The target is a Gfa-like protein from Pseudahrensia aquimaris: MVKTGSCLCGAVKYETRGQLRPVVACHCNQCRKLTGHHMAATASLLKDFAITKDEGLKWYASSDSAKRGFCGNCGAQMFWQHNDAPHISITAGTLDDDRDIGFWGHIFCADKGHYYDIPDDQIQCNEKPADYPALKE

The starting design is a 75-residue minibinder: QSPLEKFVEEVREEYWEAFKRMSPEEFEREAAFETGRFALFLRRKGYPEAEVRRLKALAEERLLEDYREAQREAQ

The site centres on target strand residues F49, A50, I51 and T52, along with E15, R17 and W59, and takes in loop residues such as L46, D54 and N83 to A85. The binder faces it with helices 2 and 3. All structures and binding effects here are computed, and none is measured. Each round changes the baseline, the best binder design so far.

## Round 1

Does G36I undermine the baseline's hold on the target?

Yes, predicted binding is far worse. Binder G36, in helix 2, just grazes target A50 and I51, and the variant cannot be placed reliably. Isoleucine probably needs room that is not there.

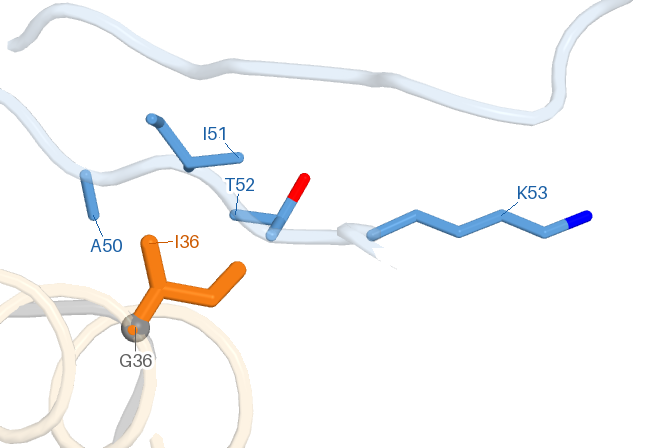
G36I is overlaid on the earlier pose, with the old residue gray, the new one orange and target A50, I51, T52 and K53 blue. These views use one predicted model apiece and draw its polar contacts as dashes; the text follows the consensus of the predictions, so the two can differ.

## Round 2

F33Y/R43L makes a better binder: agree or disagree?

Disagree; it is predicted to bind worse. In helix 2, binder F33 lies against target E15, R17, D48, F49 and A50, whereas tyrosine loses D48 and F49. Binder L43 trades arginine's salt bridge to target D54 for contact with target W59. Either loss may outweigh the packing gained by binder L40 and K56.

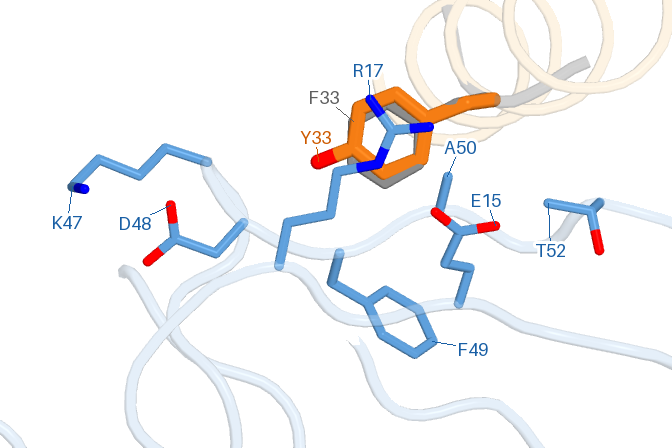
F33Y is shown with target E15, R17, D48, F49 and A50.

## Round 3

Does F33R/R53Y help the binder stick?

No, modelled binding is much worse, with no dependable placement. The changes remove binder F33's aromatic ring and, in helix 3, R53's salt bridge and hydrogen bond to target D54. Either could be responsible.

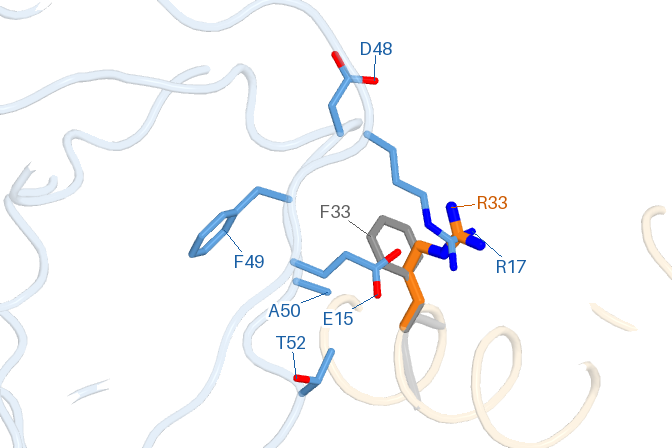
F33R is overlaid on the earlier pose beside target E15, R17 and F49.

## Round 4

Which way does binding move with R29K/R37L?

Sharply downward, in the prediction. In the baseline's helix 2, R29 pairs with target E15 and R37 rests against target A50. Lysine keeps the charge and leucine can still pack, but the variant's position is too uncertain to show what fails.

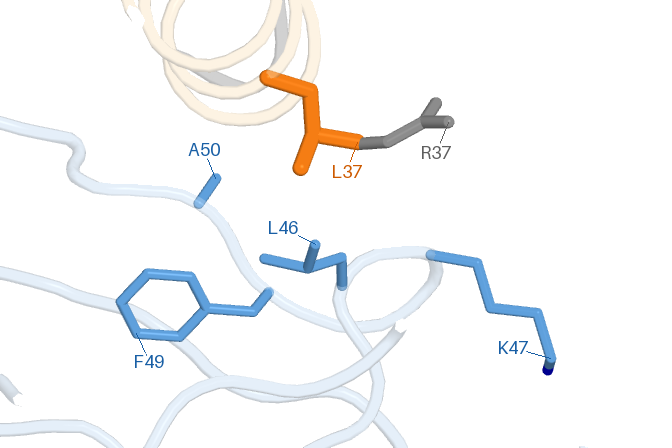
R37L is overlaid on the earlier pose near target K47 and A50.

## Round 5

Does A32S/R43K undermine what the baseline does well?

Yes, expected binding falls steeply, and no clear bound arrangement emerges. Binder A32, in helix 2, brushes target T52, while binder R43 pairs with target D54. Serine's polarity or lysine's shorter reach might be the cost.

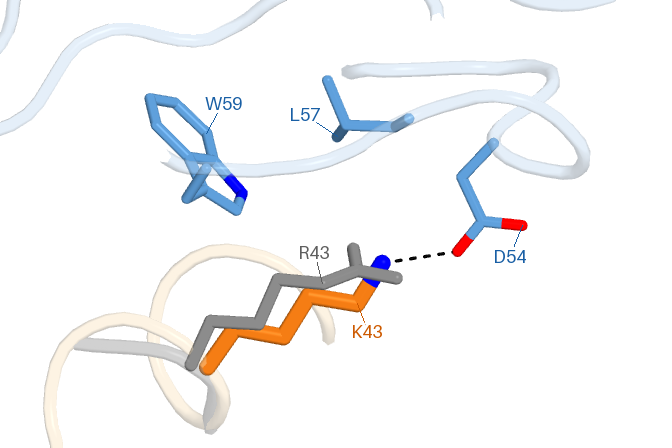
R43K is shown with target D54, L57 and W59.

## Round 6

F33Y/L40F improves on the baseline: agree or disagree?

Disagree; predicted binding is far worse, and the fit is unresolved. Binder F33 and L40, both in helix 2, touch target F49 in the baseline, so enlarging both may crowd that patch.

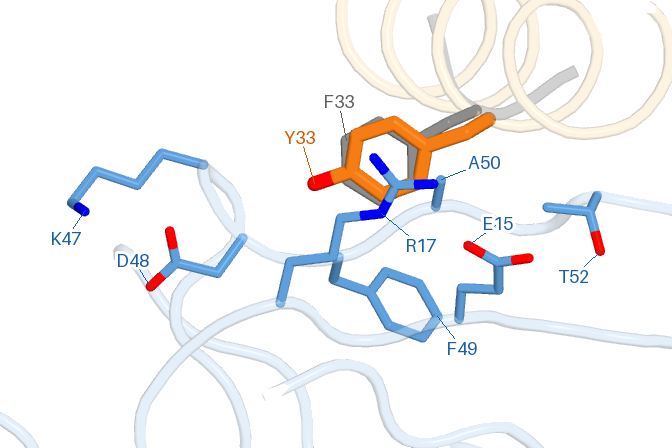
F33Y appears beside target E15, R17, F49 and A50.

## Round 7

Would R29Q/R44E make the binder stick better?

No, computed binding is much worse, without a credible pose. Binder R29 loses the charge that pairs with target E15. Binder R44, in helix 2, normally meets target L46 and donates hydrogen bonds to the backbone of target N83 and A85, which a glutamate side chain cannot do.

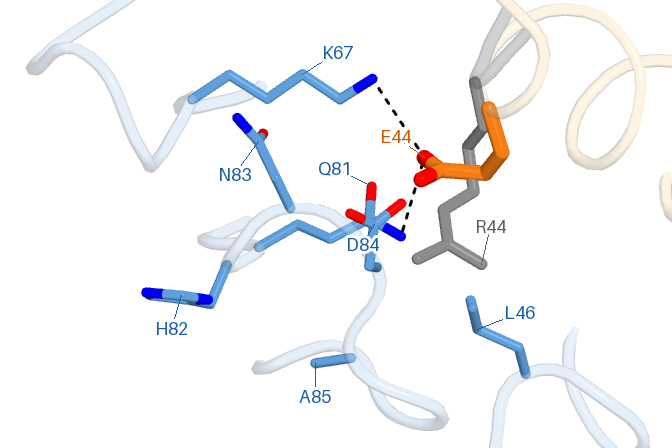
R44E is shown with target L46, N83, D84 and A85.

## Round 8

In which direction does F33M/R37K shift binding?

Far downward, as modelled. Both original binder residues lean on target A50, and the variant has no trustworthy placement. Keeping hydrophobicity and charge is apparently not enough when the shapes differ.

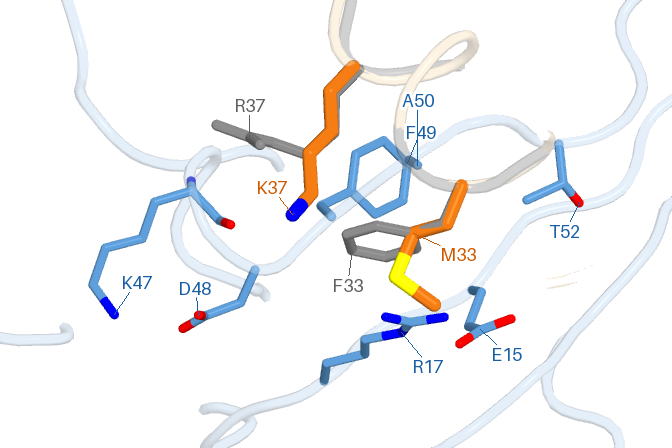
F33M/R37K is overlaid on the earlier pose near target R17, K47, F49 and A50.

## Round 9

Does R29Q/E49R weaken the baseline's hold?

Yes, predicted binding drops heavily, leaving the pose uncertain. Glutamine cannot keep binder R29's salt bridge to target E15, and binder E49, which skims target W59 from helix 3, reverses its charge. The two effects cannot be separated.

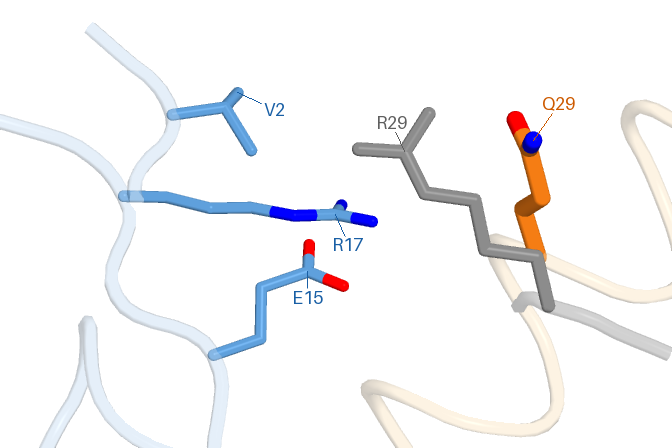
R29Q is shown with target V2, E15 and R17.

## Round 10

R44K/K56R binds better than the baseline: agree or disagree?

Disagree; predicted binding is about equal. Binder K44 keeps target L46 and A85 but loses the hydrogen bond to target N83. In helix 3, binder R56 retains the salt bridge to target D54 and adds hydrogen bonds to the target backbone at I51 and T52. These shifts and others nearby seem to cancel, and the starting design remains the baseline.

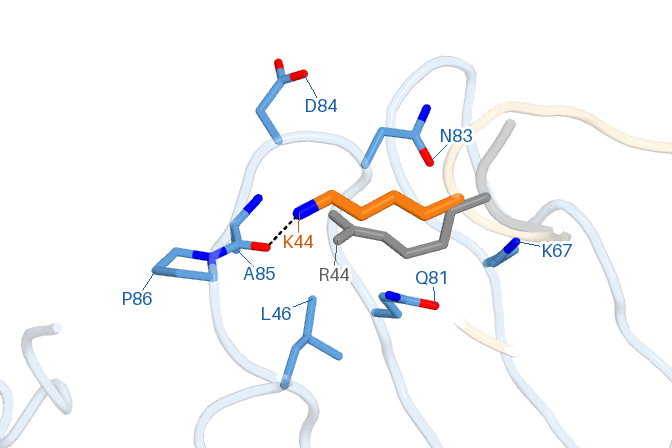
R44K is shown with target L46, N83 and A85.

## Round 11

Does R29N/R53W give the binder a better grip?

No, expected binding is far worse, with no settled placement. Binder R29 and R53 form salt bridges to target E15 and D54 respectively, which neither neutral replacement can do. Tryptophan's bulk may add to the cost.

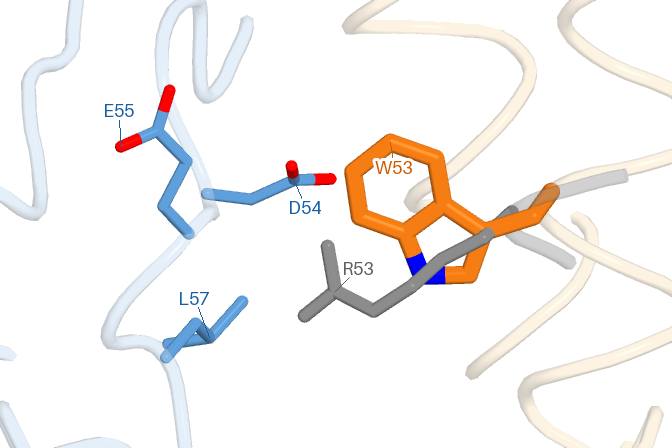
R53W is shown with target D54, E55 and L57.

## Round 12

Where does L40I/E49R take binding?

Steeply downward, by prediction, and the complex is poorly defined. In the baseline, binder L40 meets target F49 and binder E49 lightly touches target W59. Isoleucine's branching near the backbone or the charge reversal could be at fault.

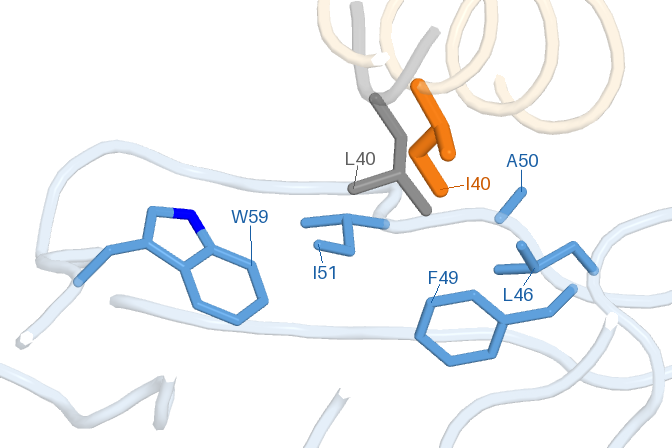
L40I is shown with target L46, F49, I51 and W59.

## Round 13

Does R44N undermine what the baseline does well?

No, it builds on it, with better predicted binding. Binder N44 exchanges arginine's contacts with target L46, N83 and A85 for hydrogen bonds to target K67 and Q81. A short, neutral amide may suit this polar spot beside a lysine better than a long, positive side chain. R44N is carried forward.

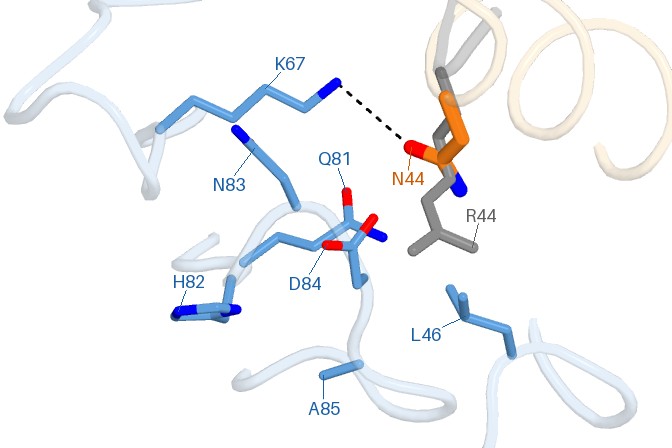
R44N is shown with target L46, K67, Q81, N83 and A85.

## Round 14

Adding A32I/E65A makes a better binder: agree or disagree?

Agree; it is predicted to bind better. Binder I32 settles against target T52, which alanine hardly reaches. Binder position 65, in helix 3, has no lasting target contact before or after. The added packing is the likelier cause, though neither change is tested alone. Both join the baseline.

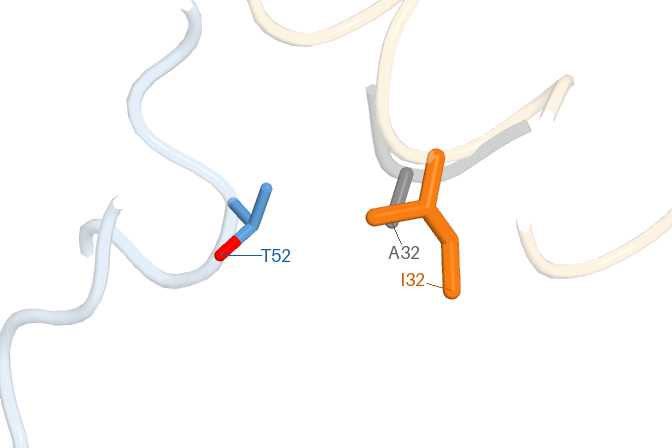
A32I is shown with target T52.

## Round 15

Does F33M help the binder stick?

No, modelled binding is far worse, and the change is dropped. Binder F33 covers target E15, R17, F49 and A50 in this baseline, while the methionine variant finds no reliable pose. As a lone change, it suggests that a flexible chain cannot replace the flat ring.

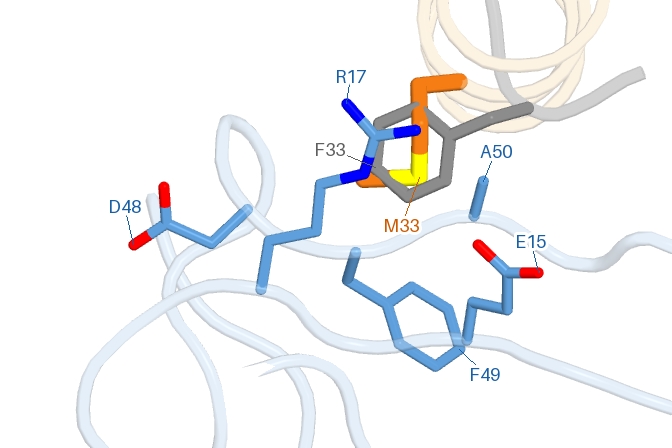
F33M is shown with target E15, R17, D48, F49 and A50.

## Round 16

Which way does binding move with E5D/L40M?

Upward: predicted binding improves. Binder L40 touches target F49 and W59, and methionine also reaches target L46 and I51, perhaps because an unbranched chain adapts to this hydrophobic patch. Binder F33 regains target D48, while binder N44 gains contact with target L46 and D84 but loses its hydrogen bond to target K67. Binder position 5, in helix 1, makes no steady contact either way, though its contribution cannot be excluded. Both changes are kept.

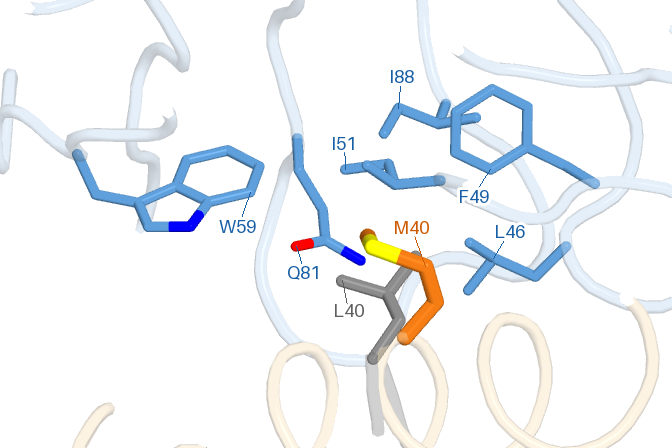
L40M is shown with target L46, F49, I51 and W59.

## What the target wants

The best design carries E5D/A32I/L40M/R44N/E65A and is predicted to bind far better than the start: QSPLDKFVEEVREEYWEAFKRMSPEEFEREAIFETGRFAMFLRNKGYPEAEVRRLKALAEERLLADYREAQREAQ

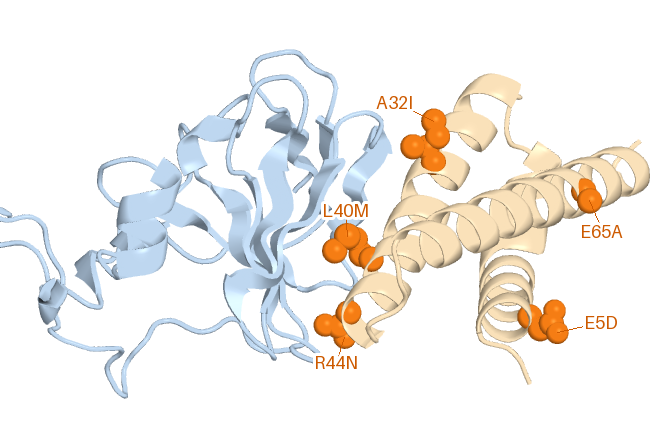
The final complex shows the target in pale blue, the binder in pale orange and the changed side chains as orange spheres.

The predictions favor a hydrophobic face on binder helix 2: phenylalanine at 33 over target F49 and A50, and glycine left at 36. From paired changes, they also favor isoleucine at 32 against target T52 and methionine at 40 among target L46, F49, I51 and W59. At binder position 44 they favor a small amide, which ends up beside target L46, D84 and A85.

Around this face, the favored design pairs binder R43, R53 and K56 with target D54, binder E30 with target R17, and binder K45 with target D84.

The clearest things to avoid in the binder are isoleucine's bulk at 36 and losing the ring at 33. Replacing binder R29, R37, R43, E49 or R53 also fares poorly in the predictions, but always alongside another change, so their individual importance remains uncertain.